# A helical minibinder against a Rap1a immunity protein domain

The surface that the binder covers on its target, a Rap1a immunity protein domain-containing protein, is mostly helical. It combines small residues, notably serine, alanine and glycine, with aliphatic, aromatic and a few charged side chains. The 78-residue minibinder meets it chiefly with helices 3 and 4 and the loop between them.

Target sequence: MKKLIIIFLALIATPYGHAGTLNWYRVNCIEDSSKVGICNAVVSSTISGIISGYAVADKKPFFCENRYFASEYLHTANRFKPYAKSLTENTYTIKQQKSILLSDFIVEYLKSDLPLEECSDK

Starting binder: SRTLLEVVRETRARIEESDDPKRVFRERLGLLAEAAEGLDPKRREAFDNLLKFIEQALREDPPRDVLLQFLGQLAAIA

Predicted structure:
Amino acid sequence: MKKLIIIFLALIATPYGHAGTLNWYRVNCIEDSSKVGICNAVVSSTISGIISGYAVADKKPFFCENRYFASEYLHTANRFKPYAKSLTENTYTIKQQKSILLSDFIVEYLKSDLPLEECSDK
Amino acid sequence: SRTLLEVVRETRARIEESDDPKRVFRERLGLLAEAAEGLDPKRREAFDNLLKFIEQALREDPPRDVLLQFLGQLAAIA
């Protein structure tokens, strides 16, 4: 039992009030309209981090990264929020939302938004 | 000179203990950027892109848990 137990306990202690879960996004971004700027920044920074992870590893992402550049910030937010709203209201229980990492949820969004095979090569 | 990961870890600790975590984060942006100068070009570009979103968020008075998420994202670049 390594340092992972300590890291895991820290994540358990913070996920219920932490910006890292789907439940956080539902409460603060779907059910509350007063934090739009922060909500958009959390989503866009997470996607930027995913893109950066691929770039650092010298790997191509499974999605069209140029669709999510800073210049596309509002377009990304406008597409993501209805996707998350639908799933949080119609698919996942609140218990599930508390255990779903927002980053994992965003990866699933990226798979469904514009698949790589539909990217323009131009 | 300190690595980006070392500066991120120290910043995280200060954020967790502060009564004004946004101010602590802003005060440490220079240290983070200085540490990022040691990154290879691909990682430095990743840092610069991520920092743009973080700086946009800092205009909105982000709470502690959002700032901690940003630090996790920075650590993943290092």

All structures and effects on binding described here come from computational prediction, not laboratory measurement. Each step makes substitutions in the incumbent, the best binder so far.

## Step 1. A46->W and Q69->I

With A46->W and Q69->I, the binder is predicted to hold the target more loosely. In the starting design, A46 on helix 3 rests against target S52, while Q69 on helix 4 touches target A19 and hydrogen-bonds to target T46. The variant has no reliable placement. Tryptophan may be too bulky, and isoleucine cannot make the hydrogen bond, but their effects cannot be separated. The starting design stays.

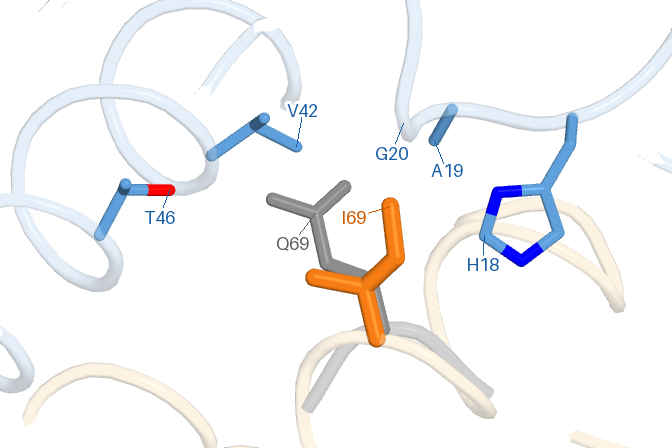
Q69->I overlaid on the earlier pose, with the old side chain gray, the new one orange, and target A19, V42 and T46 among the blue residues. Dashes in these pictures mark polar contacts in a single prediction; the description keeps to bonds found in a majority of the models.

## Step 2. A33->I and P63->E

As a result of A33->I and P63->E, predicted affinity is gained. Position 33, on helix 2, makes no consistent target contact before or after. In the loop, P63 only grazes target I38, whereas E63 hydrogen-bonds to target W24. A carboxylate is a good partner for the indole NH and may explain the gain, though I33 could contribute indirectly. Both substitutions are carried forward.

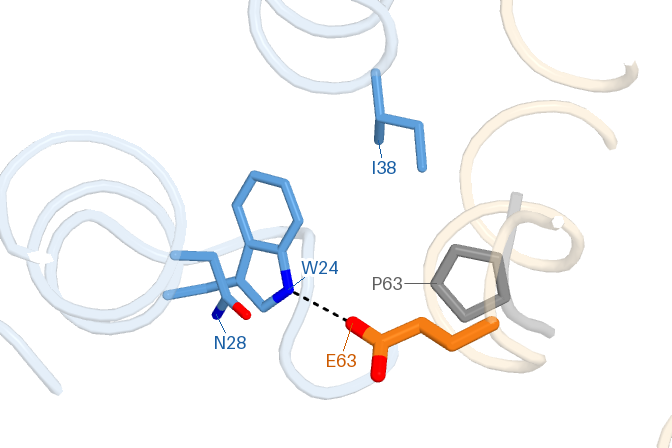
P63->E beside target W24, N28 and I38.

## Step 3. D61->I and V66->L

The computed affinity conferred by D61->I and V66->L trails far behind the incumbent's. Loop residue D61 only brushes target I38, but V66 on helix 4 nestles against target W24 and I38. The variant cannot be placed with confidence. Leucine is also hydrophobic, yet its extra length may spoil a close fit; isoleucine might instead distort the loop. Neither is kept.

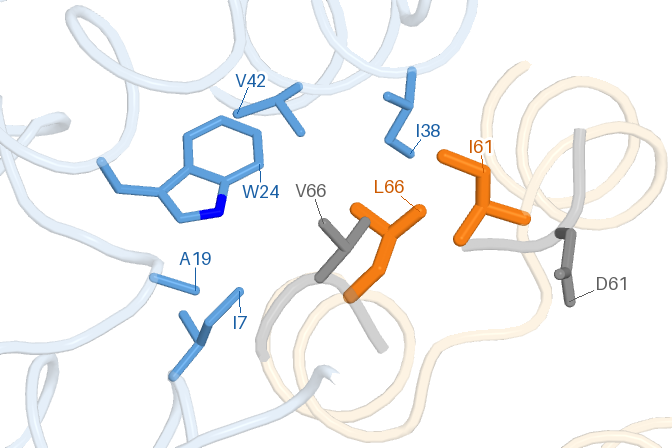
V66->L and D61->I with target W24, I38 and V42.

## Step 4. F53->Q and Q56->L

Against the target, F53->Q with Q56->L makes for a much worse predicted binder. On the incumbent's helix 3, F53 lies across target S44, S45, S48, A70 and Y73, and Q56 hydrogen-bonds to that same tyrosine. Small side chains let an aromatic ring approach a helix closely. Losing the ring, the hydrogen bond or both plausibly explains why no dependable complex emerges. The incumbent stands.

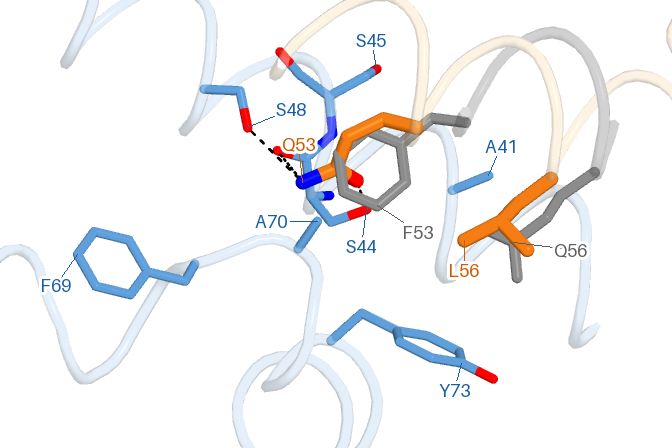
F53->Q and Q56->L with target S44, S45, S48 and Y73.

## Step 5. R12->E and D65->P

With R12->E and D65->P, the binder is expected to bind more loosely. R12 on helix 1 touches target P15 and hydrogen-bonds to its backbone; E12 keeps no regular contact. D65, early in helix 4, lies against target G17 and H18 and bonds to the latter's backbone. P65 still touches target H18 but lacks that bond, and binder E63 also loses its bond to target W24. These missing polar links probably account for the decline, and the pair is dropped.

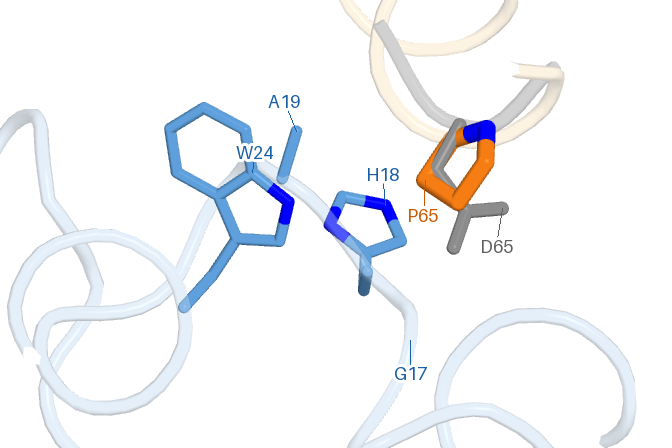
D65->P with target G17, H18, A19 and W24.

## Step 6. R12->Y and E60->K

As a result of R12->Y and E60->K, much predicted affinity is lost. The incumbent's loop residue E60 sits against target G37 and I38 and hydrogen-bonds to their backbone. Near the start of a helix, free NH groups suit a carboxylate, and lysine cannot accept their hydrogen bonds. The arginine that bonds to target P15 is also removed, so the cause may be shared. The variant has no credible placement and is discarded.

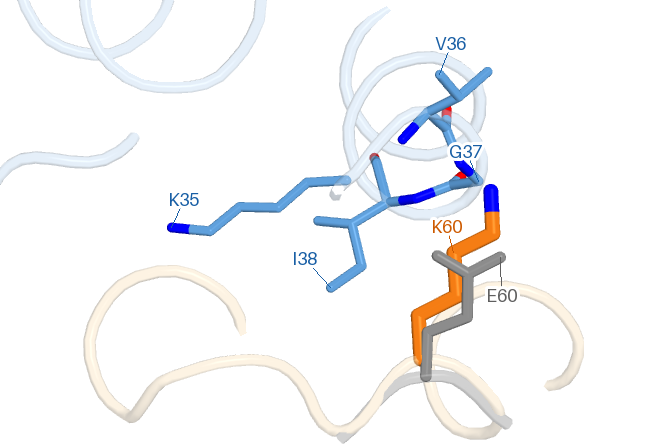
E60->K overlaid on the earlier pose, near target K35, G37 and I38.

## Step 7. E60->V and D61->L

The modelled affinity conferred by E60->V and D61->L falls far below the incumbent's. Two acidic loop residues become hydrophobic, and the binding geometry becomes uncertain. Because D61 scarcely meets target I38, the likelier cause is valine's inability to reproduce the bonds from E60 to the backbone of target G37 and I38. Both acids stay.

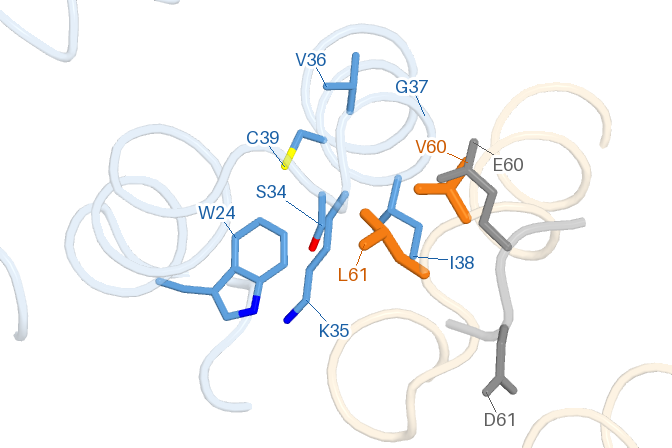
E60->V and D61->L overlaid on the earlier pose, near target W24, G37 and I38.

## Step 8. R12->H and E60->K

R12->H with E60->K makes for a far worse binder in the prediction, with no trustworthy arrangement on the target. Histidine can donate a hydrogen bond but may not reach target P15 as arginine does. The resemblance to step 6 suggests that their shared lysine is unsuited to target G37 and I38, although both steps also remove R12. The incumbent is unchanged.

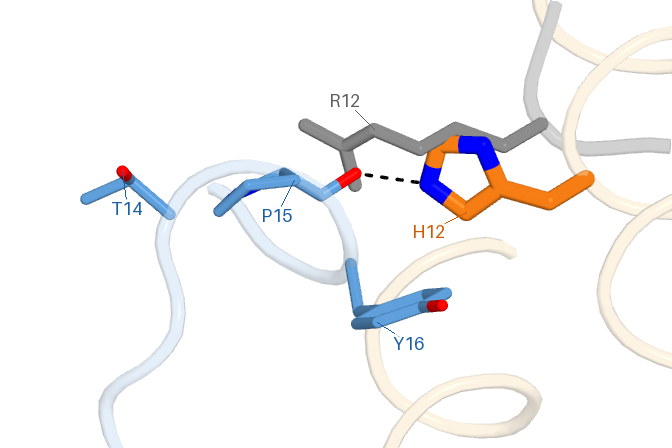
R12->H with target T14, P15 and Y16.

## Step 9. A46->T and E63->D

Carrying A46->T and E63->D, the binder is predicted to bind much more loosely. In the incumbent, A46 only skims target S52, while E63 bonds to target W24. Aspartate keeps the charge but may be too short, and beta-branched threonine suits a helix less well than alanine. Without a reliable complex, both explanations remain tentative. Neither substitution is retained.

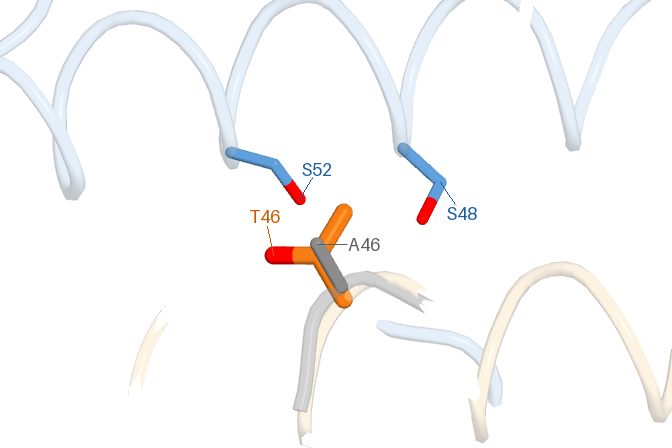
A46->T overlaid on the earlier pose, near target S48 and S52.

## Step 10. D65->M and Q73->M

As a result of D65->M and Q73->M, computed affinity drops sharply. Both original residues give helix 4 polar attachments: D65 to the backbone of target H18, and Q73 to target S45 and T46. Methionine offers flexible bulk but hydrogen-bonds poorly, which may be why the variant finds no convincing position. It is set aside.

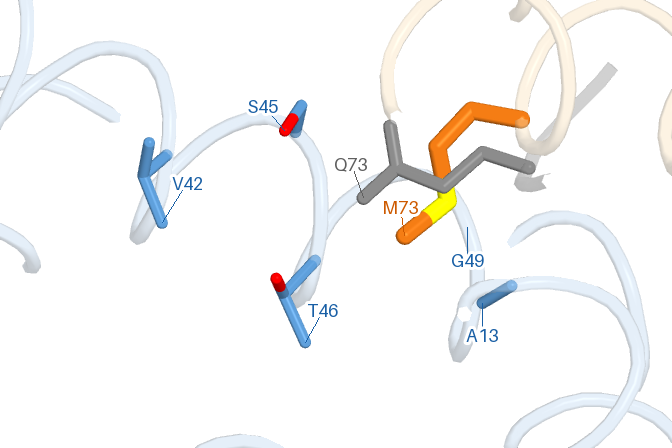
Q73->M with target V42, S45 and T46.

## Step 11. E60->G and Q69->K

The affinity expected from E60->G and Q69->K trails the incumbent's by a wide margin. Glycine removes the side chain that engages target G37 and I38 and may loosen the loop. Lysine introduces a charge where Q69 now simply rests on nonpolar target A19. Either could explain the variant's uncertain placement, and the incumbent remains.

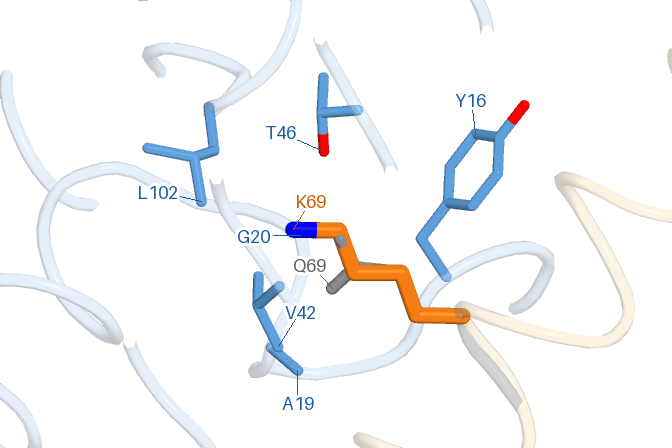
Q69->K overlaid on the earlier pose, near target A19, V42 and T46.

## Step 12. L51->E and Q69->M

Against the target, L51->E with Q69->M makes for a better predicted binder. Position 51 on helix 3 has no persistent target contact in either form. Position 69 exchanges glutamine's contact with target A19 for methionine's with target V42. A flexible nonpolar chain suits a valine surface, making this the more evident explanation, though it is not tested alone. The variant becomes the incumbent.

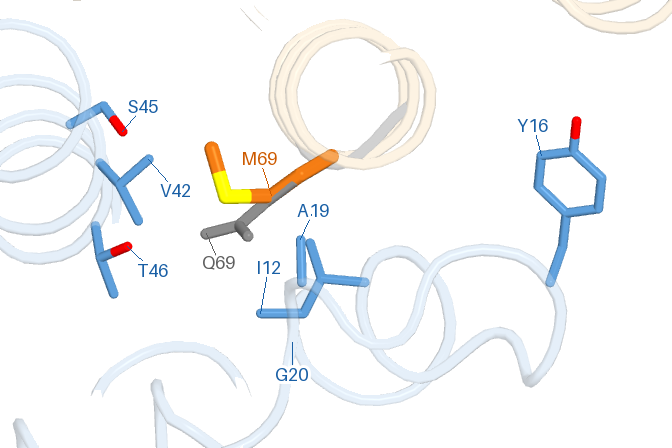
Q69->M with target A19, V42, S45 and T46.

## Step 13. E60->P and R64->I

With E60->P and R64->I, the modelled binder holds the target far more loosely and has no well-defined position. R64 on helix 4 makes no lasting target contact, so suspicion falls on position 60. Proline restricts the loop and has no side-chain acceptor for the backbone of target G37 and I38. The pair is rejected.

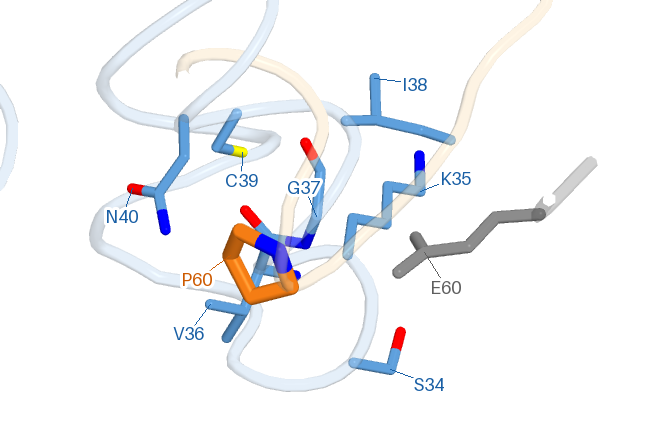
E60->P overlaid on the earlier pose, near target V36, G37 and I38.

## Step 14. Q56->R and V66->M

As a result of Q56->R and V66->M, a great deal of predicted affinity is lost. In this incumbent, Q56 lightly touches target G37, N40 and A41, while V66 still fits against target W24 and I38. The variant cannot be reliably positioned. As in step 3, a longer residue at 66 may crowd that patch, though arginine's size and charge could also interfere. Neither is adopted.

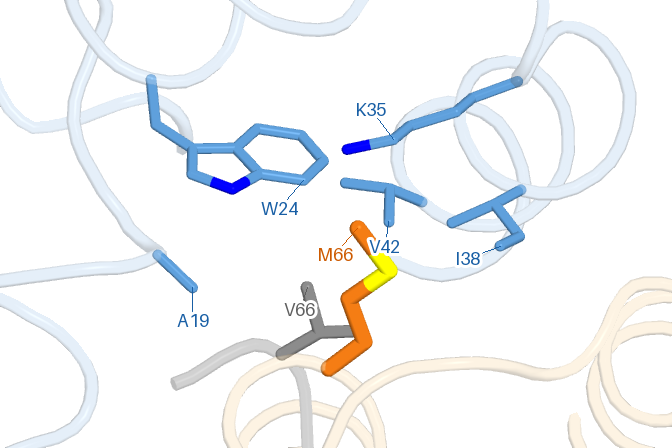
V66->M with target W24, I38 and V42.

## Step 15. E60->W and L68->V

The computed affinity conferred by E60->W and L68->V lies far below the incumbent's. L68 on helix 4 has no regular target contact, although valine could weaken the helix. Tryptophan puts a large ring in place of the carboxylate bonded to target G37 and I38, probably the greater disruption. No dependable complex results, and the incumbent holds.

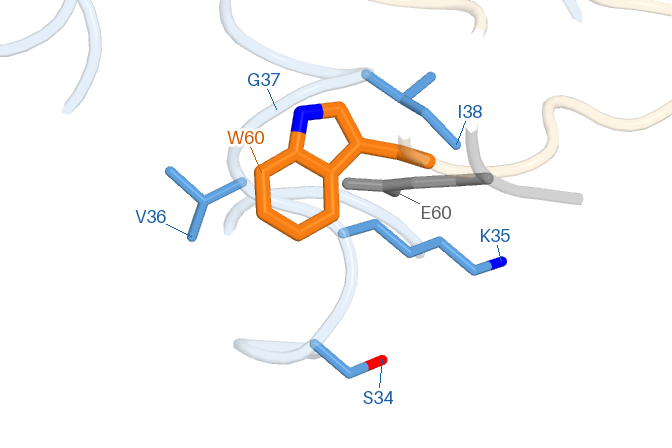
E60->W with target K35, G37 and I38.

## Step 16. R26->Q and E55->R

R26->Q with E55->R is predicted to make for a better binder. Neither position 26 on helix 2 nor position 55 on helix 3 consistently touches the target, before or after, so the contacts do not explain the gain. Both substitutions are kept.

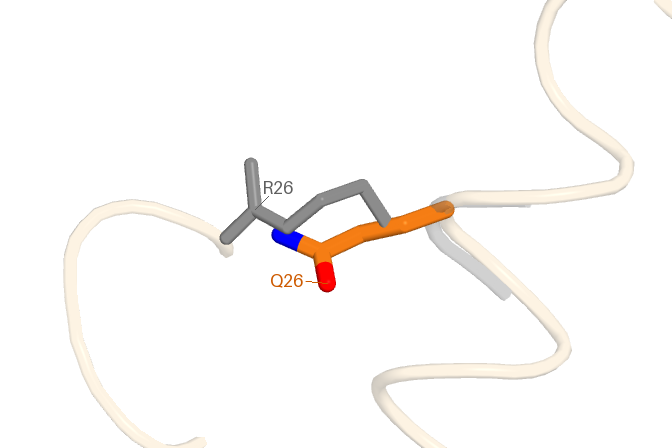
R26->Q, with no target residue near enough to be drawn.

## The final design and what the target favors

The incumbent after step 16 is the best design overall. It carries R26->Q, A33->I, L51->E, E55->R, P63->E and Q69->M, has a confidently modelled interface, and is predicted to bind far better than the start.

Final binder: SRTLLEVVRETRARIEESDDPKRVFQERLGLLIEAAEGLDPKRREAFDNLEKFIRQALREDPERDVLLMFLGQLAAIA

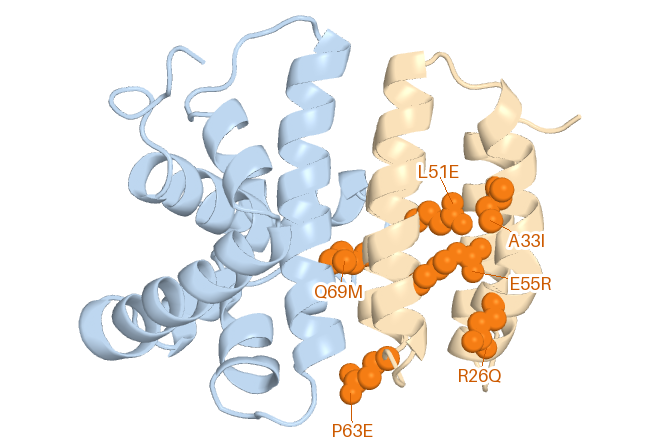
The final complex, with the target pale blue, the binder pale orange, and side chains that differ from the start as orange spheres.

The predictions favor glutamate at binder position 60, bonded to the backbone of target G37 and I38. Every variant replacing it fares far worse, though each has a second substitution. Glutamate is also favored at 63, where it first bonds to target W24 and finally forms a salt bridge with target K35.

For packing, they favor aromatic F53 over the target's serine-rich helix and Y73, compact V66 against target W24 and I38, and flexible, nonpolar M69 on target V42. Polar side chains complete the fit: Q73 bonds to target S45 and Q56 to the backbone of target G37, while D65 ends up against target A19. Binder K42, salt-bridged to target D58, and binder F70, against target S45, remain untested.

On the evidence of paired substitutions, the predictions discourage removing the carboxylate at 60 or the ring at 53, enlarging 46 or 66, shortening 63, placing isoleucine or lysine at 69, and making 65 or 73 nonpolar.